Scientist: The target is a bacterial protein annotated as polyketide cyclase / dehydrase and lipid transport, possibly one domain of it.

Target sequence: MGDCYNKIEIHSPISDVWNTISNFHDMTWATGVTINVSKVGDKEGTEIGAKRVINGAIHETLTNFDPEKFTFSYSIDHGSGPVSNFVRNYFVVVKLTSTESGTLVEWHSSFESDNDNDVKGFIYPMYSTLLSALKKTLS

Starting minibinder: EDEFQKKLKKAVKRMKKRMKKETKGVKDKKKKEKIVFKIFEEEMAKFLKKEGKTKEDLKDFPIVMFNFLMGAFEVLAQ

The predicted pose of the binder on its target:
């Protein structure tokens, strides 16, 4: 069982950060990286069960959405693309918390793999990059 | 967008074109994966060298790894 933890402090109110990241189909906040999101199916990006495809390769489903607690969760669809050759049961929880100076963004990942340390070596910098892009966008 | 980001985007695009060309007609998933990741390593190293950096600098520039890796997965999904 592998897990990864990423965090960043953003000097913006929690409602602004939430409004920026909470649409499962909108990752336009991830500037400077090659991210293209395609909506799959009829559910909207704030509805549990919403599906997206990242760069035509990573198929994901929104599994929890709680705007009152400022949290959402998603998973990579089982057997859905090349990432499934490296990870299984991939699950993410995103949580925002108000702080004195803005918003703490926490990004928790869990997964099963044949080599958890190798997978962590890719996942940690990937989410570090995404969180840095979020901070830059809200600056 | 700054000059670094433009160069990175162009390099990833070139990498993807090379990957598509060299995997055309390859049916074996594991063989395709080997070709793609070999090209990934080569093209990422080439980009870093042009920027005056090495693989050891990747820890300080995770955006490079992010964009090249996402591009590789995009090709593998086709």
């Amino acid at each position: 069982m592998g897990d990864c933890y990423n965090k960043i402090e953003i000097h913006s109110p929690i409602s602004d950060v939430w409004n920026t990241i909470s649409n499962f189909h909108d990752m336009t906040w991830a500037t400077g990286v090659t991210i293209n999101v395609s909506k799959v199916g009829d559910k909207e990006g704030t509805e549990i069960g919403a599906k997206r495809v990242i760069n035509g390769a990573i198929h994901e489903t929104l599994t929890n959405f709680d705007p009152e607690k400022f949290t959402f969760s998603y998973s990579i669809d089982h057997g859905s693309g090349p990432v499934s050759n490296f990870v299984r049961n991939y699950f993410v929880v995103v949580k925002l918390t108000s702080t004195e100076s803005g918003t703490l963004v926490e990004w928790h990942s869990s997964f099963e793999s044949d080599n958890d340390n190798d997978v962590k070596g890719f996942i940690y910098p990937m989410y570090s990059t995404l969180l840095s892009a979020l901070k830059k966008t809200l600056s | 967008e700054d000059e670094f980001q433009k160069k990175l985007k162009k390099a990833v695009k070139r990498m993807k074109k090379r990957m598509k060309k060299e995997t055309k007609g390859v049916k074996d998933k594991k063989k395709k994966e080997k070709i793609v990741f070999k090209i990934f390593e080569e093209e990422m190293a080439k980009f870093l060298k042009k920027e005056g950096k090495t693989k050891e600098d990747l820890k300080d520039f995770p955006i490079v790894m992010f964009n090249f890796l996402m591009g590789a997965f995009e090709v593998l999904a086709q």

Colleague: All the structures and binding effects we discuss are computed predictions, not experimental observations.

Scientist: What do Phe66→Leu and Leu76→Val do in the binder's fourth helix?

Colleague: They bring a large predicted loss. In the parent sequence, our best so far, Phe66 sits among the target's Val33, Ile35, Met126, Thr129 and Leu130, while Leu76 rests on target Pro82. Both replacements are hydrophobic but smaller, so they may leave these surfaces underfilled. The variant has no reliable placement on the target to check that against.

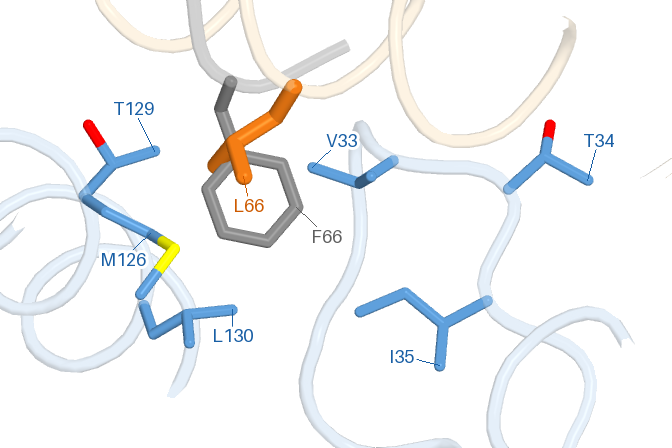
Binder Phe66→Leu, with the old side chain gray, the new one orange, and target residues including Val33, Met126 and Leu130 blue. In every panel, a dashed line is a polar contact in that particular model; the text follows the consensus of the predictions, so the two can differ.

Scientist: How about Lys53→Leu and Phe61→Tyr in the binder's loops, with Asn67→Tyr in helix 4?

Colleague: Predicted affinity falls sharply. Neither loop position has a lasting target contact in the parent sequence, whereas Asn67 touches target Val33 and hydrogen bonds to Thr34, including its backbone. Those bonds could be disturbed, but without a trustworthy bound structure the cause stays open.

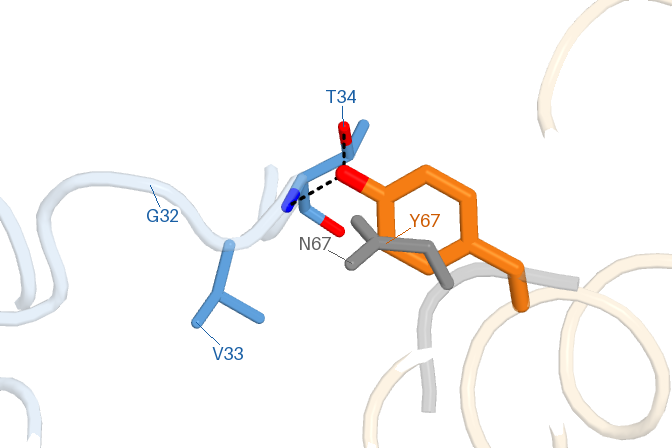
Binder Asn67→Tyr beside target Gly32, Val33 and Thr34.

Scientist: And Leu69→Met with Phe73→Ser, both in helix 4?

Colleague: That variant comes out behind in the prediction. Met69 keeps leucine's contacts with target Phe122 and Met126 and adds Pro82. Ser73 hydrogen bonds to the backbone of target Ser80, but gives up the ring's contacts with Pro82, Val83 and Phe86. Binder Phe37 now reaches Pro82, while Leu76 and Ala77 lose it and Met70 loses target Met126. The new polar bond probably cannot repay the lost hydrophobic packing.

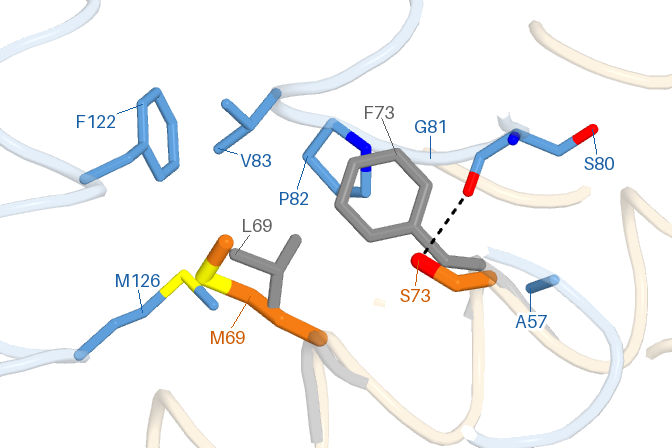
Binder Phe73→Ser and Leu69→Met with target Ser80, Pro82, Phe122 and Met126.

Scientist: What if Asn67→Tyr is paired with Gln5→Glu in helix 1?

Colleague: The pair is expected to hurt badly. Gln5 only grazes target Gly32 and Lys136, and Asn67 bonds to target Thr34. The variant adds a negative charge and swaps a small amide for a bulky ring, but its binding geometry is too uncertain to show which matters.

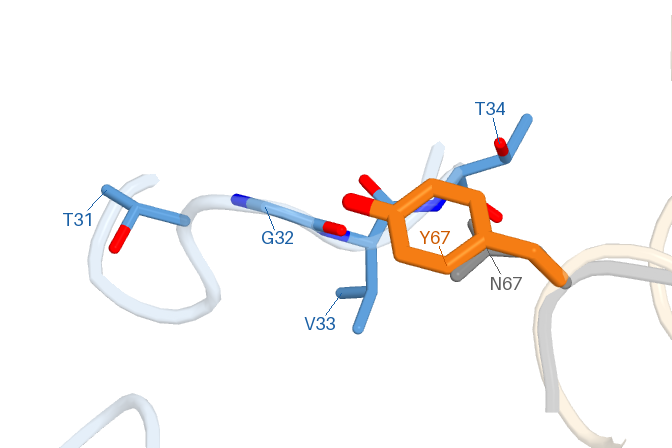
Binder Asn67→Tyr, overlaid on the parent pose, near target Val33 and Thr34.

Scientist: What comes of Met65→Ser, Asn67→Ile and Ala77→Asn along helix 4?

Colleague: A large predicted loss, with no dependable complex. Serine may be too short to replace Met65 against target Phe122, and isoleucine's side chain cannot hydrogen bond to target Thr34. Asparagine puts a larger, polar group where Ala77 meets target Ala57 and Pro82. Any of these could contribute.

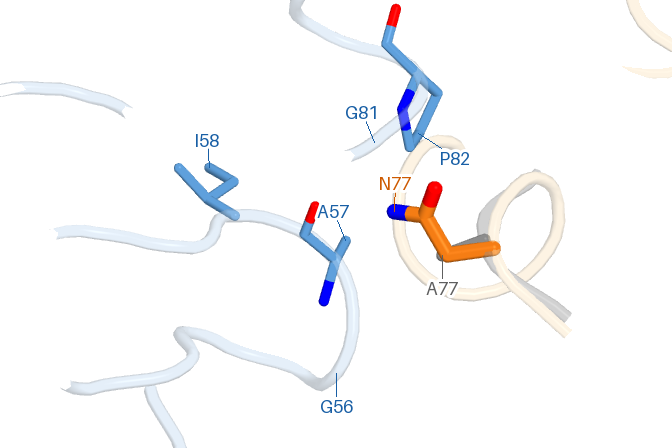
Binder Ala77→Asn, overlaid on the parent pose, near target Ala57 and Pro82.

Scientist: How does Leu69→Asn fare with Ala77→His?

Colleague: It falls far behind in the prediction, and its position on the target is unresolved. Leu69 lies against target Phe122 and Met126, nonpolar partners that offer an amide little in return for shedding water. Histidine may also crowd the spot that alanine occupies by target Ala57 and Pro82.

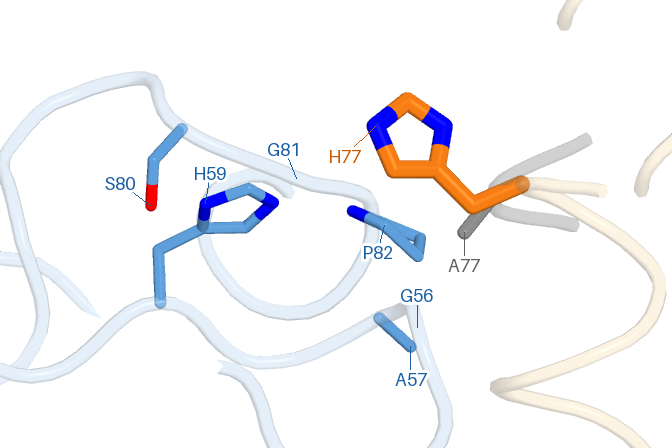
Binder Ala77→His, overlaid on the parent pose, near target Ala57, His59 and Pro82.

Scientist: Suppose helix 4 takes Phe66→Asn, Met70→Thr and Glu74→Thr.

Colleague: Predicted affinity drops steeply. In the parent sequence, Phe66 covers the patch around target Met126, Met70 spans target Asn55, Ile58 and Met126, and Glu74 leans on Asn55. No convincing bound arrangement emerges, plausibly because shorter polar side chains strip away much of the helix's contact surface.

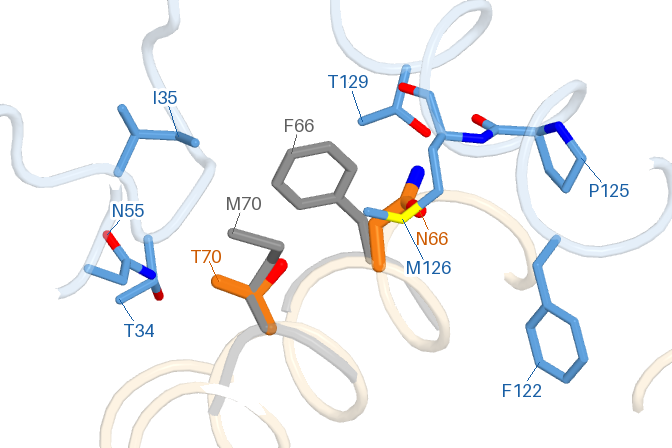
Binder Phe66→Asn and Met70→Thr, overlaid on the parent pose, with target Ile35, Asn55 and Met126.

Scientist: What about Ile63→Ser, early in helix 4, with Leu69→Met?

Colleague: Predicted binding is essentially unchanged, and the parent sequence stays. Ile63 nestles against target Val33 and Thr129, whereas Ser63 makes a backbone hydrogen bond to Thr129. Met69 holds target Phe122 but loses Met126. Methionine seems tolerable here, which suggests that Phe73→Ser was the costlier part of its earlier pairing.

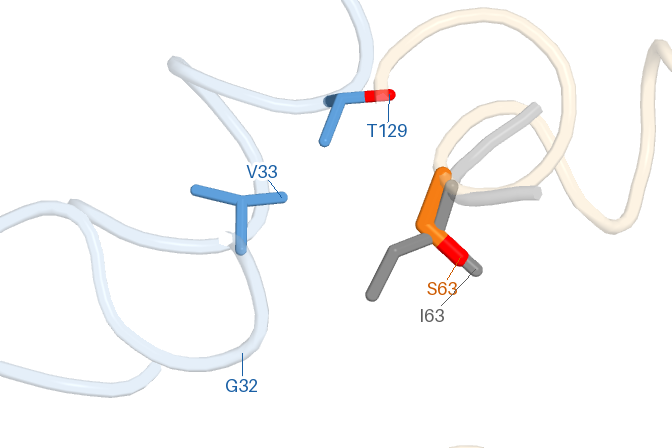
Binder Ile63→Ser with target Gly32, Val33 and Thr129.

Scientist: And Gln5→His, Met70→Gln and Phe73→Trp together?

Colleague: They are expected to hurt greatly, and leave the docking uncertain. Gln5 is peripheral, but glutamine at 70 brings polarity to where methionine meets target Ile58 and Met126. Tryptophan may be too bulky for Phe73's place against target Pro82, Val83 and Phe86. Their effects cannot be separated.

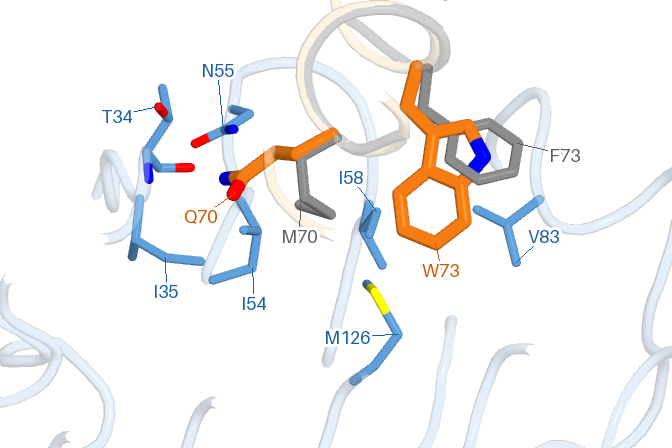
Binder Phe73→Trp and Met70→Gln, overlaid on the parent pose, with target Asn55, Ile58, Val83 and Met126.

Scientist: What happens with Lys29→Glu in helix 2, plus Asn67→Tyr and Leu69→Val?

Colleague: There is a large predicted gain, and this variant becomes the parent sequence. Lys29 had no stable partner, but Glu29 hydrogen bonds to target Asn85. Tyr67 keeps the bond to the backbone of target Thr34 and lies against that residue, giving up asparagine's other bond and its Val33 contact. Val69, though smaller than leucine, still reaches target Phe122 and Met126.

Elsewhere, binder Lys9 gains a hydrogen bond to target Thr34 and Pro62 meets target Ser128, while Ile63 and Phe66 lose target Val33 and Ile35, respectively. Tyr67 also appeared in two variants with heavy predicted losses, so its companions seem to matter, and the credit belongs to the combination.

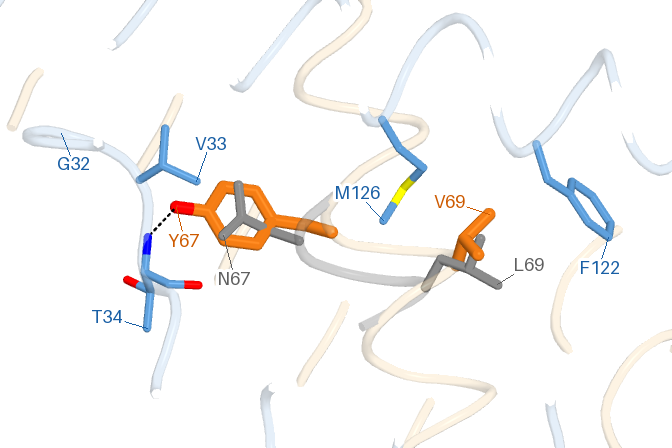
Binder Asn67→Tyr and Leu69→Val with target Thr34, Phe122 and Met126.

Scientist: On that parent sequence, what do Glu33→Tyr and Phe37→Ile in helix 2 do alongside Ile63→Gln?

Colleague: They put the variant far behind in the prediction, with no settled binding mode. Glu33 hydrogen bonds to target Asn85 and touches Phe86, Phe37 lies against target Phe86 and Phe122, and Ile63 both contacts target Thr129 and bonds to it through the backbone. The mutations may weaken helix 2's support of the interface, though Gln63 could share the blame.

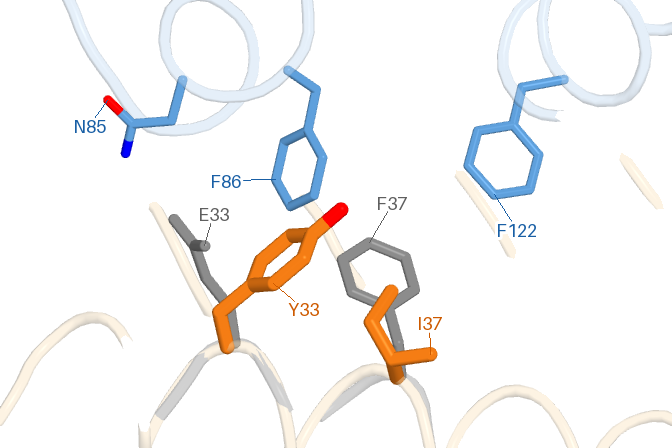
Binder Glu33→Tyr and Phe37→Ile, overlaid on the parent pose, with target Asn85, Phe86 and Phe122.

Scientist: How about Met19→Gln in helix 1 with Phe73→Leu?

Colleague: Predicted affinity rises, and both mutations join the parent sequence. Position 19 makes no persistent target contact before or after. Leu73 keeps target Pro82 and Val83 and exchanges Phe86 for Ile58, while binder Leu76 picks up Phe86. A branched aliphatic side chain may fit this hydrophobic patch better than a ring, although an indirect effect of Gln19 remains possible.

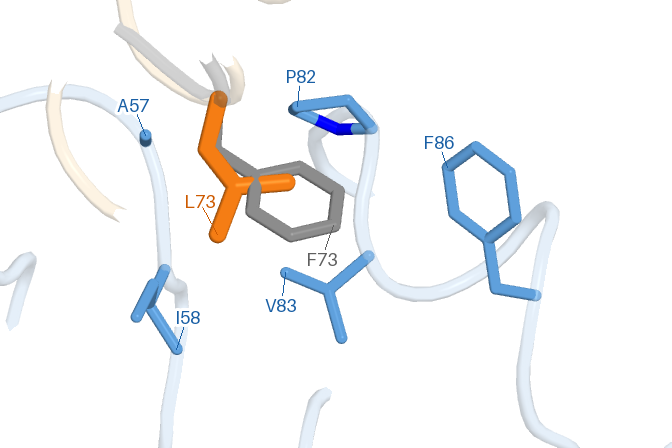
Binder Phe73→Leu among target Ile58, Pro82, Val83 and Phe86.

Scientist: What follows from Glu1→Asp at the binder's tip and Glu74→Leu in helix 4?

Colleague: A large predicted loss, without a credible bound structure. Glu1 has no regular target partner, but Glu74 now hydrogen bonds to target Asn55 as well as resting on it. Leucine's side chain cannot make that bond, so it is the likelier cause.

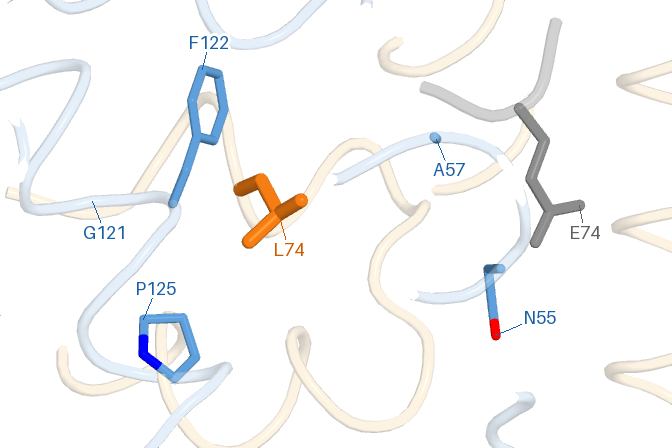
Binder Glu74→Leu, overlaid on the parent pose, with target residues including Asn55 and Ala57.

Scientist: And Phe40→Tyr in helix 2, with Ile63→His and Tyr67→Ser?

Colleague: Predicted affinity falls a long way. Tyr40 preserves phenylalanine's contact with target Phe122, but His63 only brushes target Val33 and Thr129, and Ser67 loses tyrosine's hold on target Thr34. Binder Lys9, Pro62 and Leu73 also lose target Thr34, Ser128 and Ile58, respectively, although Phe66 regains Ile35. The pattern suggests a loosening that spreads beyond the mutated sites.

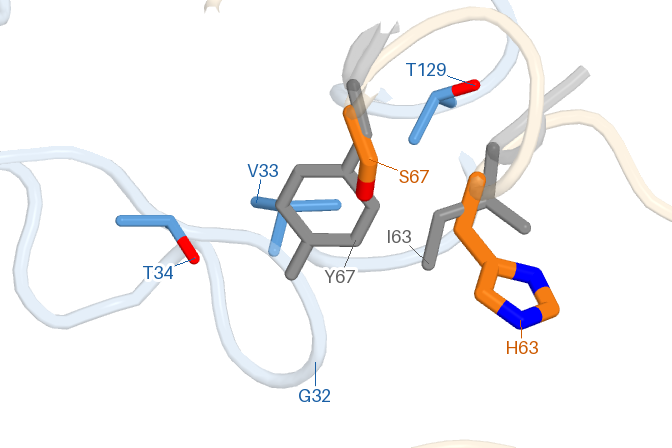
Binder Ile63→His and Tyr67→Ser with target Val33, Thr34 and Thr129.

Scientist: What does Phe66→Tyr do together with Leu73→Ala?

Colleague: The pair is expected to hurt severely, and the variant cannot be placed with confidence. Tyrosine adds a hydroxyl to Phe66's largely nonpolar setting of target Val33, Met126, Thr129 and Leu130, where it may lack a partner. Alanine probably leaves a gap where Leu73 meets target Ile58, Pro82 and Val83.

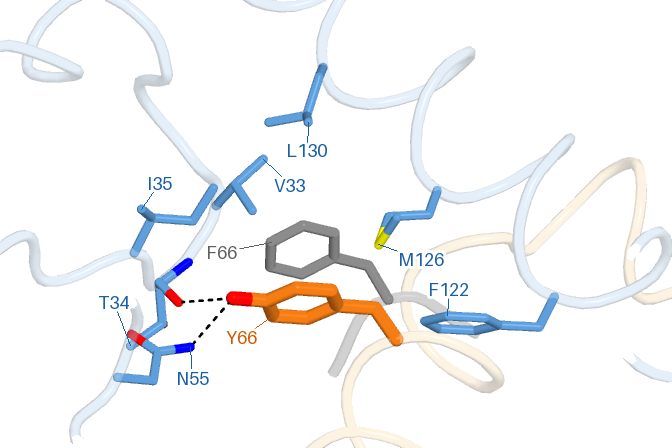
Binder Phe66→Tyr among target Val33, Ile35, Met126 and Leu130.

Scientist: How do Glu1→Lys, Phe66→Val and Leu76→Tyr compare with the parent sequence?

Colleague: They come out far behind in the prediction. The charge reversal involves no established contact, but valine has much less reach than Phe66 toward target Met126 and Leu130, and tyrosine may crowd Leu76's place on target Pro82 and Phe86. These are inferences from the parent sequence, since the variant's own contacts are undetermined.

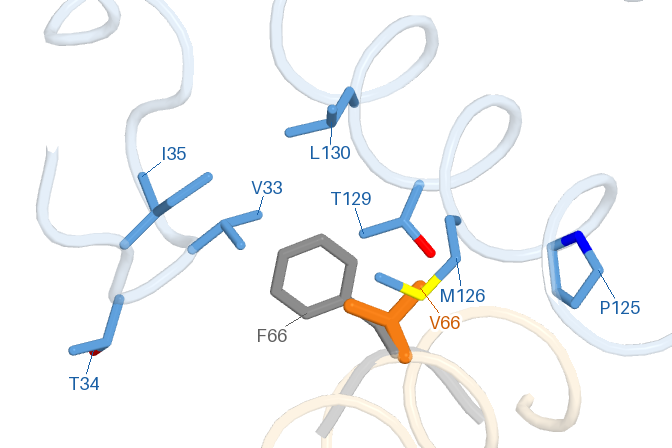
Binder Phe66→Val, overlaid on the parent pose, with target Val33, Met126 and Leu130.

Scientist: What about Phe66→Asn, Leu73→Met and Ala77→Val?

Colleague: The predicted loss is large, and no clear complex forms. Asparagine replaces the ring facing target Val33 and Met126 with a small polar group, methionine changes the shape against target Ile58 and Val83, and valine adds bulk by target Ala57. Every variant replacing Phe66 fares badly, though always with other mutations present.

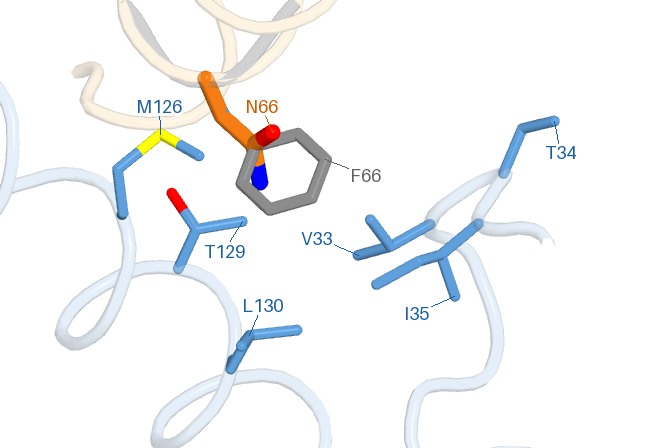
Binder Phe66→Asn, overlaid on the parent pose, with target Val33, Met126 and Thr129.

Scientist: And Ile63→Tyr with Met65→Ser?

Colleague: Predicted affinity falls heavily, leaving the bound orientation in doubt. Tyrosine may not fit where Ile63 sits on target Thr129, and serine probably cannot cover target Phe122 and Pro125 as the long, nonpolar Met65 does.

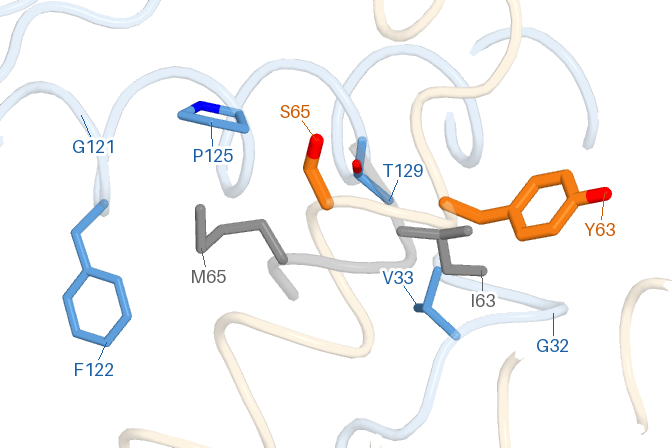
Binder Met65→Ser and Ile63→Tyr with target Phe122, Pro125 and Thr129.

Scientist: Which design is best overall?

Colleague: The one carrying Met19→Gln, Lys29→Glu, Asn67→Tyr, Leu69→Val and Phe73→Leu. It comes out far ahead of the start in the prediction, with a confidently modelled interface.

Final sequence: EDEFQKKLKKAVKRMKKRQKKETKGVKDEKKKEKIVFKIFEEEMAKFLKKEGKTKEDLKDFPIVMFYFVMGALEVLAQ

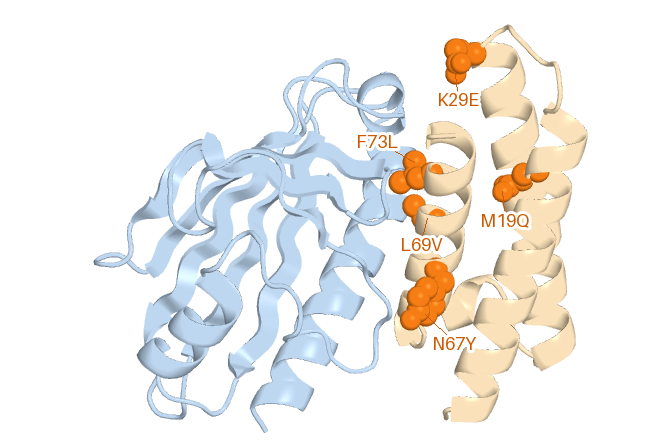
The whole final complex, with the target pale blue, the binder pale orange and side chains that differ from the start as orange spheres.

Scientist: So what does this target want from a binder?

Colleague: The predictions favor a closely fitted hydrophobic face on helix 4. That means phenylalanine at 66 against target Val33, Met126 and Leu130, with Met65 and Val69 on target Phe122, and Met70 and Leu73 on target Ile58. Leu76 and a small Ala77 cover target Pro82, while Pro62 and Ile63 meet target Thr129. From helix 2, aromatic Phe37 and Phe40 add cover for target Phe122.

They also favor hydrogen bonding around that face: binder Gln5 to target Gly32, Lys9 and Tyr67 to target Thr34, Glu74 to target Asn55, and Glu33 to target Asn85. Glu29's bond to Asn85 does not persist in the final model, so its role is less certain.

The predictions disfavor variants that make positions 65, 66, 69, 70 or 73 polar, shrink Phe66, enlarge Ala77 or remove Glu74's bonding group. At 73, a medium hydrophobic side chain fares better than a tiny or very bulky one. Since every variant combines mutations, these preferences for single positions remain inferences.